Target, an AsnC family transcriptional regulator from Alphaproteobacteria: MTATLDTIDVRILEALQEDAGRSVADIAEIVGLTPSPCWRRIRRLETEGIIKRRSVQLDRRAIGLMFTAYLEVKIQPARKANYEKFESAIQSFKEVTEAATMTGPYDYLLKVVTPDIDSYNDFMYEKMIPLDVVGDFRTSVQIRNVKEGRGLPLNHIED
Starting binder, an 82-residue minibinder: SSLLEKQERLYKRLSKNYTRQYEAYLEDNGIDDEKLKAKLLRQFFKMVMKEYRFKAKKIKELYDAGTDNEDDYEAYISNGDD

Modelled complex:
Amino acid sequence: MTATLDTIDVRILEALQEDAGRSVADIAEIVGLTPSPCWRRIRRLETEGIIKRRSVQLDRRAIGLMFTAYLEVKIQPARKANYEKFESAIQSFKEVTEAATMTGPYDYLLKVVTPDIDSYNDFMYEKMIPLDVVGDFRTSVQIRNVKEGRGLPLNHIED
Amino acid sequence: SSLLEKQERLYKRLSKNYTRQYEAYLEDNGIDDEKLKAKLLRQFFKMVMKEYRFKAKKIKELYDAGTDNEDDYEAYISNGDD
């Protein structure tokens, strides 16, 4: 699938990433369209899978999630089945908010968010360490959140 | 080096790394309260001990298997980069 985005599509996506709750009418006003053509563009972006879903971003401290750590994990033995087992297991761990495969000495980087350090230690003891495919890990505590994401960059899209 | 020497090196390295993280955490979050500092220190120590016990067991398994390659031990002791 090759999606071709024009300048108006980009402005629509920027407006939605800024506030996903914006009405079609509000977006149309922002981008300089009437509502009908704006709605058709939004529907096309959804149908093509460019807009996957709309969600809200929560303030972690406001809901009591006061601790964040980045957890690097190495799988041993290095077999496809063990990577699949690990990936399947972490899908159910609500504490793991992000996970990616990595180059270098570790296979995965996980972002783990918990109410406090004791909860993180419980997560490690109850969920991560018992996984028999985990051969090594390293924890790095997030000291301060320096930048909060506002969505994906769109500035690379050319006419 | 002996198993105990390897495990002692592991403990010292983990303790040093987590102490540095603890101190940075206190500073950047402006934590001055002595009771809170003590609570956080205990929590960081629990985190050190969980990682230590896990890796110390892995080092023992390598040692009991007769592993001669020091790089295999250093992967645990150096924490992947230091």

The site on the target combines a strand running from G135 to V141, a helix bearing I117, D118, Y120 and N121, and nearby loops that supply Y106, I129, V134, I143 and R144. It offers greasy patches, exposed backbone and a few charges, notably D118, D136, R138 and R144. The starting binder meets it with three helices and a C-terminal loop. In helix 1, Y25 lies on the target's V141 and I143. In helix 2, F44 covers I117 and V141, F54 reaches from I129 to F137, and K55 forms a salt bridge with D136. In the loop, D81 pairs with R138. All structures and binding outcomes here are computed by a model; none has been measured. Each step tries its edits on the current lead, which at first is the starting binder.

The first step combines A75I, Y76E and N79Q. As long as these edits are included, the binder is predicted to track the current lead closely, so the lead stays. Y76, in helix 3, hydrogen-bonds to the target's Q76 and to the backbone of G135, and packs on D136. E76 instead sets a negative charge near the negative D136. I75 finds no steady contact, and Q79, in the loop, loses the backbone hydrogen bond N79 made to R138. The contacts do not explain why these losses cost so little.

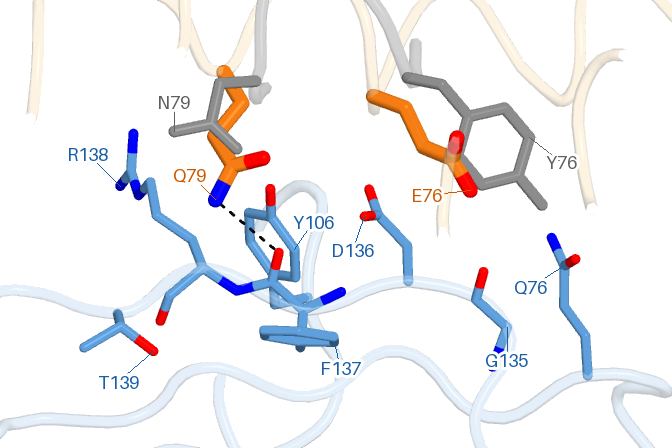
Y76E and N79Q near target residues Q76, Y106, D136 and R138, with the old side chains gray, the new ones orange and the target's residues blue. These views use one predicted model apiece and draw its polar contacts as dashes; the discussion ignores those that don't recur across predictions.

The next step brings in D28N, K50I and Y76Q. Were the binder to take on these edits, the predicted result would be an improvement in binding, and all three join the current lead. N28, in helix 1, still touches the target's I143 but gives up D28's salt bridge with R144. I50, in helix 2, keeps N121 and leaves Y125. Q76 hydrogen-bonds to the target's D136. An uncharged side chain probably suits the space beside that acid, though the three edits cannot be separated.

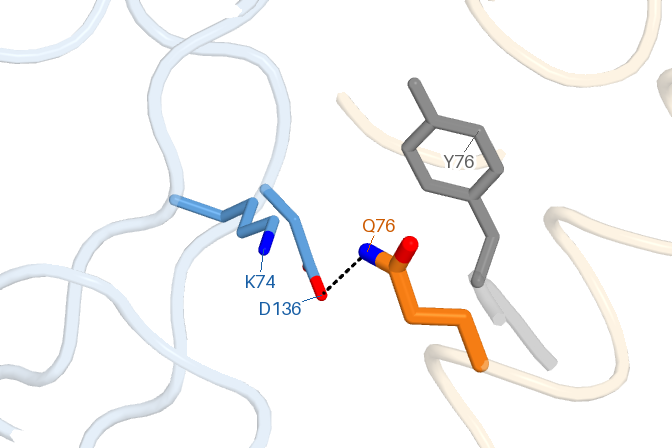
Y76Q beside target residues K74 and D136, with the old binder laid onto the new pose.

Now Q21Y, E51K and G80A are tried together. The triple mutant should bind the target less avidly than the current lead, by the model's prediction, and is set aside. Q21, in helix 1, has a side chain that hydrogen-bonds to the backbone of the target's T139 and V141; Y21 only grazes T139. K51, in helix 2, stays against F137 and even gains a hydrogen bond to its backbone, while A80 loses a slight touch on R138. The missing Q21 bonds are a likely cause, but not an isolated one.

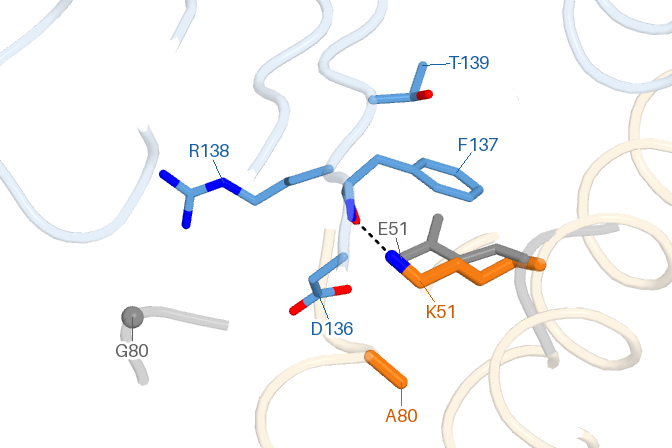
E51K and G80A near target residues D136, F137, R138 and T139.

In the following step the binder is changed by V48M and Q76M. What follows for binding is a predicted enhancement, and both edits are carried forward. Position 48, in helix 2, has no steady contact with the target before or after. At position 76, methionine trades the hydrogen bond to D136 for packing against the same residue. The contacts alone do not account for the gain, and it cannot be assigned to either edit.

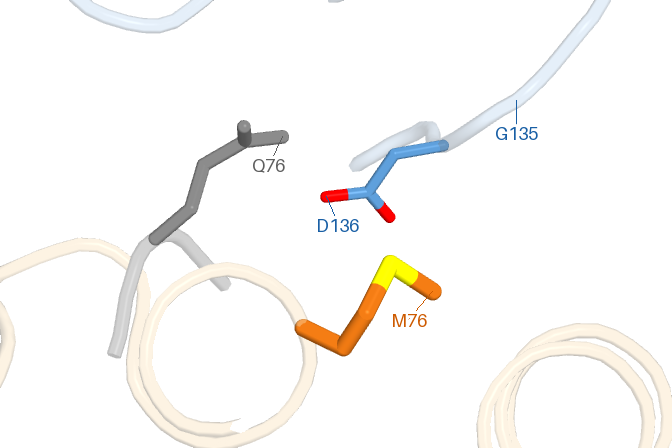
Q76M beside target residues G135 and D136, with the old binder laid onto the new pose.

The next three edits, K46R, E51V and F54V, all fall in helix 2. As long as they are included, the binder is predicted to underperform the current lead, which remains unchanged. R46 adds a salt bridge with the target's D122, and V51 still rests on F137. V54, however, keeps only I129 and F137, where F54 also covered V134, G135 and D136. The smaller side chain probably fills this patch less well, and the new salt bridge does not make up for the combined loss.

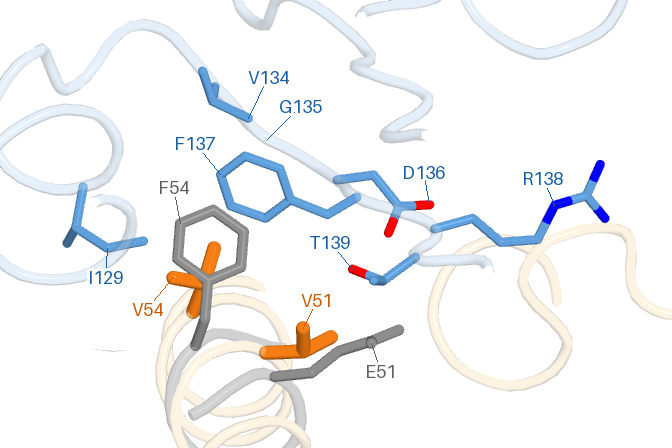
F54V and E51V near target residues I129, V134, D136 and F137.

N28H and M47I come next. Were the binder to take on both, the predicted result would be a loss of binding, so neither is kept. H28 holds the same contact with the target's I143. In helix 2, M47 packs on Y120 and V141, whereas I47 shifts to I117, Y120 and T139. Nearby, Q43 loses its contacts with D118 and N121. That may matter, but the same loss accompanied the neutral first step, so the cause stays open.

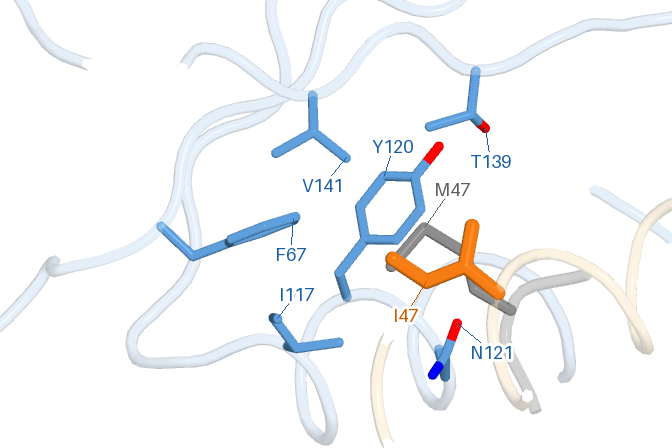
M47I among target residues F67, I117, Y120, T139 and V141.

The next variant carries L40I, E51A and M76F. This mutant should bind the target more avidly than the current lead, according to the prediction, and it becomes the new lead. I40, in helix 2, brushes I117 just as L40 did. A51 still packs on the target's F137, now without a charge, and F76 stays against D136. Y25 also gains F67 and I117. An uncharged side chain may sit more comfortably against the aromatic F137, but the gain belongs to the three edits jointly.

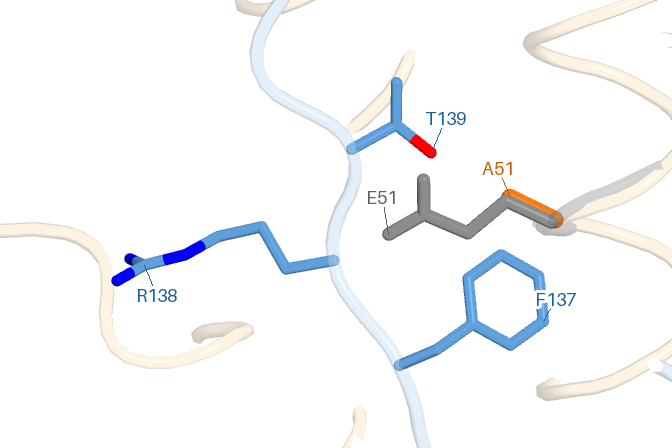
E51A facing target residues F137, R138 and T139.

F44N, K55E and A75V are the next edits. The binder is changed by all three, and what follows for binding is a large predicted impairment; the current lead stands. F44 packs on the target's I117 and V141, and K55 pairs with D136 while hydrogen-bonding to the backbone of F137. The model settles on no reliable pose for the variant, so its contacts cannot be read. Reversing the charge at 55 would set acid against acid, a plausible part of the damage.

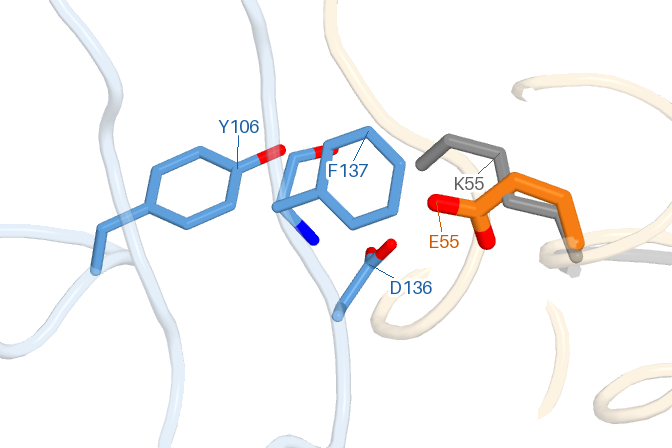
K55E near target residues Y106, D136 and F137, with the variant laid onto the earlier design's pose.

Another trio follows: Y25K, K55D and G80W. As long as these edits are included, the binder is predicted to fall far behind the current lead, and none is retained. In the lead, Y25 packs on the target's F67, I117 and V141, and G80 offers a backbone hydrogen bond to R138. Again the variant has no trustworthy pose. A charged lysine is probably a poor substitute for an aromatic ring on that greasy surface, and D55 repeats the clash of charge with D136.

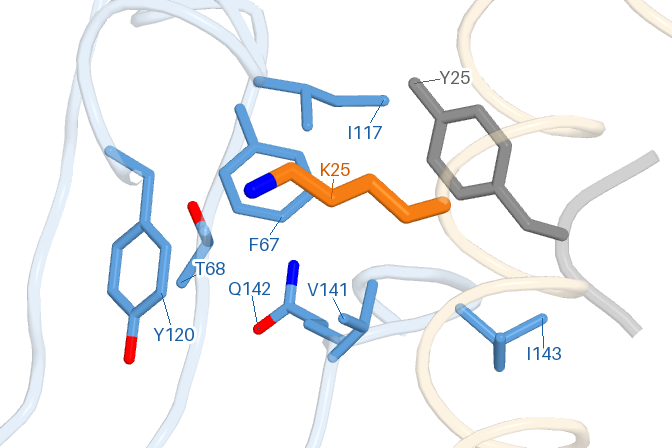
Y25K near target residues F67, I117, V141 and I143, with the variant laid onto the earlier design's pose.

Position 25 changes again in the pair Y25A and I50M. Were the binder to take on both, the predicted result would be a severe loss of binding, and the lead is kept. A25 touches only the target's I143. M50 gathers more contacts than I50 had, including Y120, M124 and F137, but the whole binder shifts and Q21 loses its hydrogen bonds to the strand. Losing the large ring of Y25 probably contributes, since alanine covers so little.

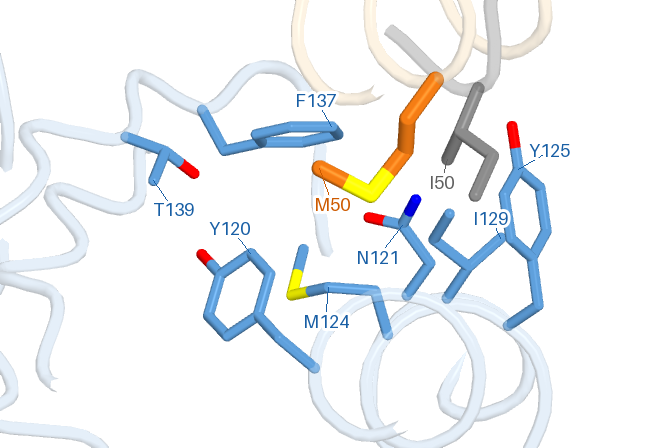
I50M among target residues Y120, N121, M124, Y125 and F137.

A51I, F54H and K58W are tested next, all in helix 2. The mutant should bind the target less avidly than the current lead, the model predicts, and is not adopted. I51 stays on F137. H54 keeps I129 and F137 and hydrogen-bonds to the backbone of V134, but no longer packs on V134, G135 or D136. W58 adds packing on the target's Q76. The more polar ring at 54 probably suits this patch less well than phenylalanine does.

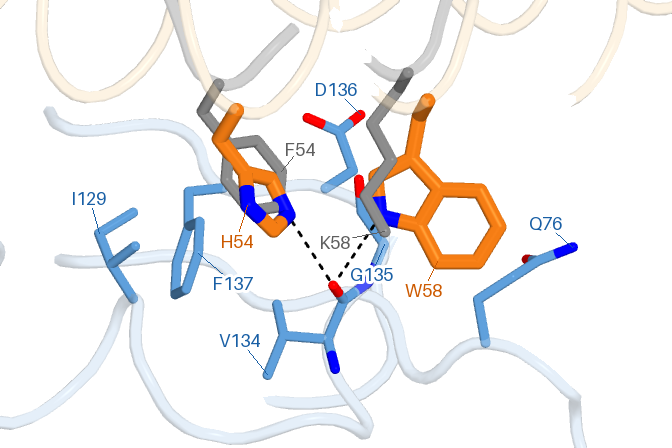
F54H and K58W near target residues Q76, I129, V134, G135 and F137.

The step after that applies Q43F, A51G and N79Q. The binder is changed by all three, and what follows for binding is a predicted impairment, again a large one, so the lead is unchanged. Q43 packs on the target's I117 and D118 and hydrogen-bonds to D118. F43 keeps the packing, and the backbone bond to N121, but cannot replace the side chain's bond to D118. G51 scarcely reaches F137. Lost polarity at 43 is a reasonable suspect among three edits.

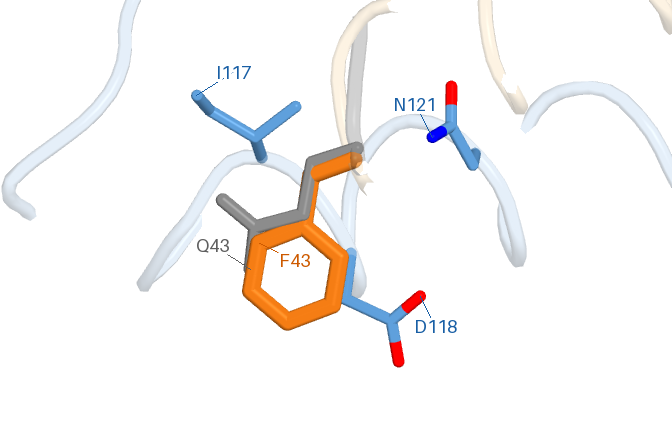
Q43F beside target residues I117, D118 and N121.

Next come F44I, K55R and K58R. As long as these are included, the binder is predicted to trail the current lead by a wide margin, and the lead holds. R55 preserves the salt bridge with the target's D136 and adds a hydrogen bond to Y106, while R58 bonds to the backbone of V134 and G135. I44, though, touches I117 but not V141. The smaller, non-aromatic side chain may be part of the problem; the added polar contacts plainly do not rescue the set.

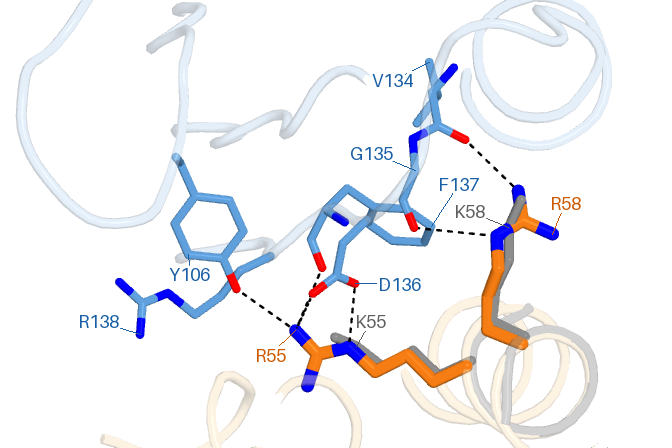
K55R and K58R near target residues Y106, V134, G135, D136 and F137.

Q43F returns, now paired with F54R. Were the binder to take on both, the predicted result would be a drastic loss of binding, and the lead is retained. No dependable pose emerges, so only the lead's contacts can guide us: F54 spans the target from I129 to F137. A positive charge is probably unwelcome in that largely greasy patch, although Q43F may share the blame.

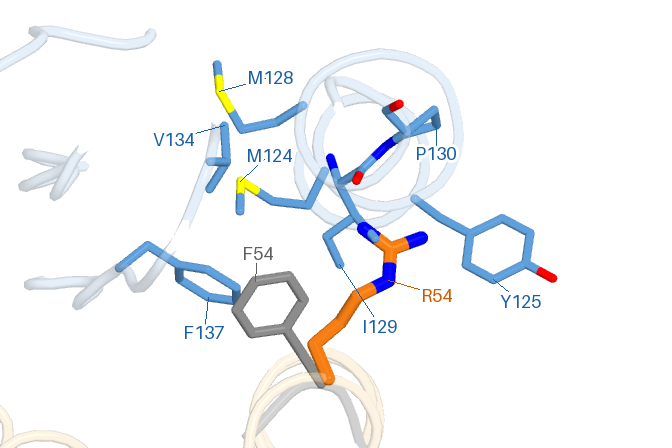
F54R near target residues M124, I129, V134 and F137, with the variant laid onto the earlier design's pose.

Q43A and A51L form the next pair. This double mutant should bind the target far less avidly than the current lead, on the model's prediction, and goes no further. A43 keeps I117 and the backbone bond to N121 but loses D118 altogether, while L51 still packs on F137. Y25 also comes away from I117. Alanine has no polar group to offer D118, which probably hurts.

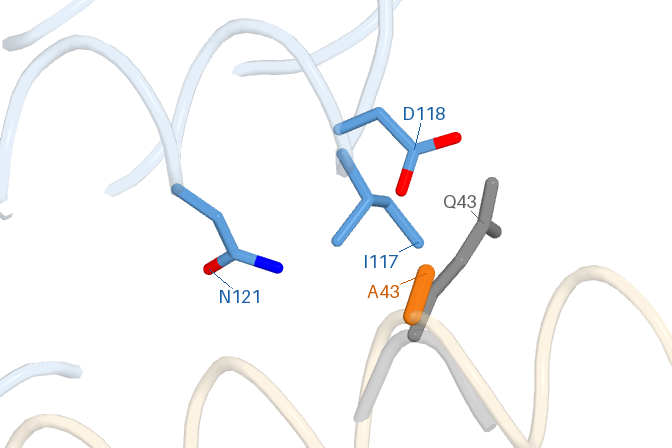
Q43A beside target residues I117, D118 and N121.

The last step joins Y25R and F54W. The binder is changed by both, and what follows for binding is a steep predicted impairment. The variant has no reliable pose. Arginine puts a charge where Y25 met F67, I117 and V141, and tryptophan may simply be too large for the place F54 fills.

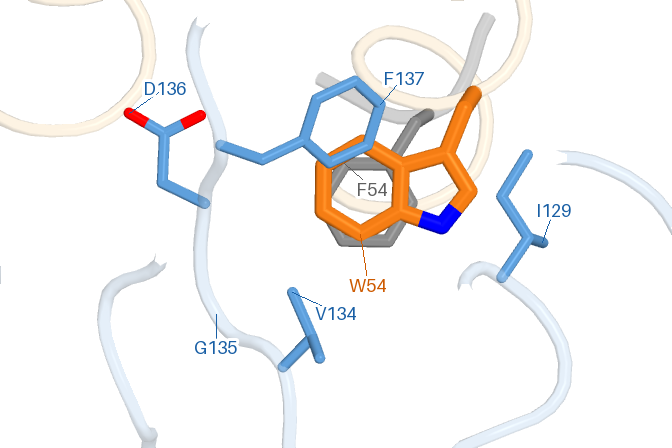
F54W near target residues I129, V134, G135, D136 and F137.

The overall best is therefore the lead set by L40I, E51A and M76F, which also carries D28N, V48M and K50I. It is predicted to bind far better than the starting binder.

Final binder: SSLLEKQERLYKRLSKNYTRQYEAYLENNGIDDEKLKAKILRQFFKMMMIAYRFKAKKIKELYDAGTDNEDDYEAFISNGDD

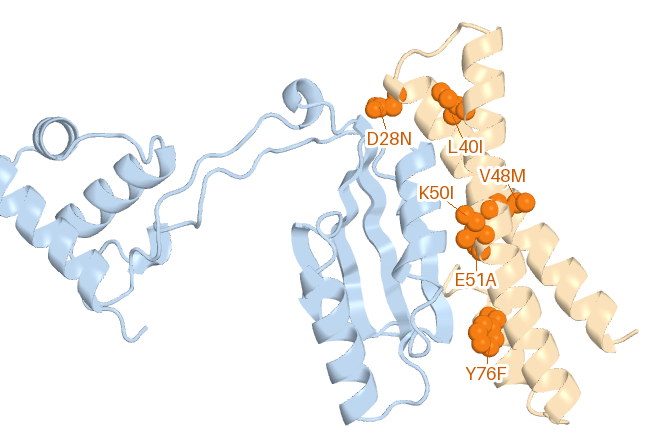
The whole final complex, with the target pale blue, the binder pale orange and the side chains that differ from the start shown as orange spheres.

What this target wants, as far as the predictions show, is a set of aromatic anchors framed by a few well-placed polar groups. They favor tyrosine at 25, over F67, I117 and V141, and phenylalanine at 44 and 54; every replacement tried there came with a predicted loss. They also favor glutamine at 43, which meets D118, and lysine at 55, which meets D136. An acid at 55 looks especially unwise, yet arginine kept the salt bridge and its set still failed. Q21's bonds to the strand backbone seem worth keeping. At 51, against F137, small and uncharged alanine is favored, while glycine and bulkier side chains appeared only in losing sets. At 76, beside D136, uncharged side chains did well, ending with phenylalanine. Avoid charges at 25 and 54, and do not expect extra contacts elsewhere to repay a lost anchor. Because every edit was tried in company, these are leanings about single positions, not proofs.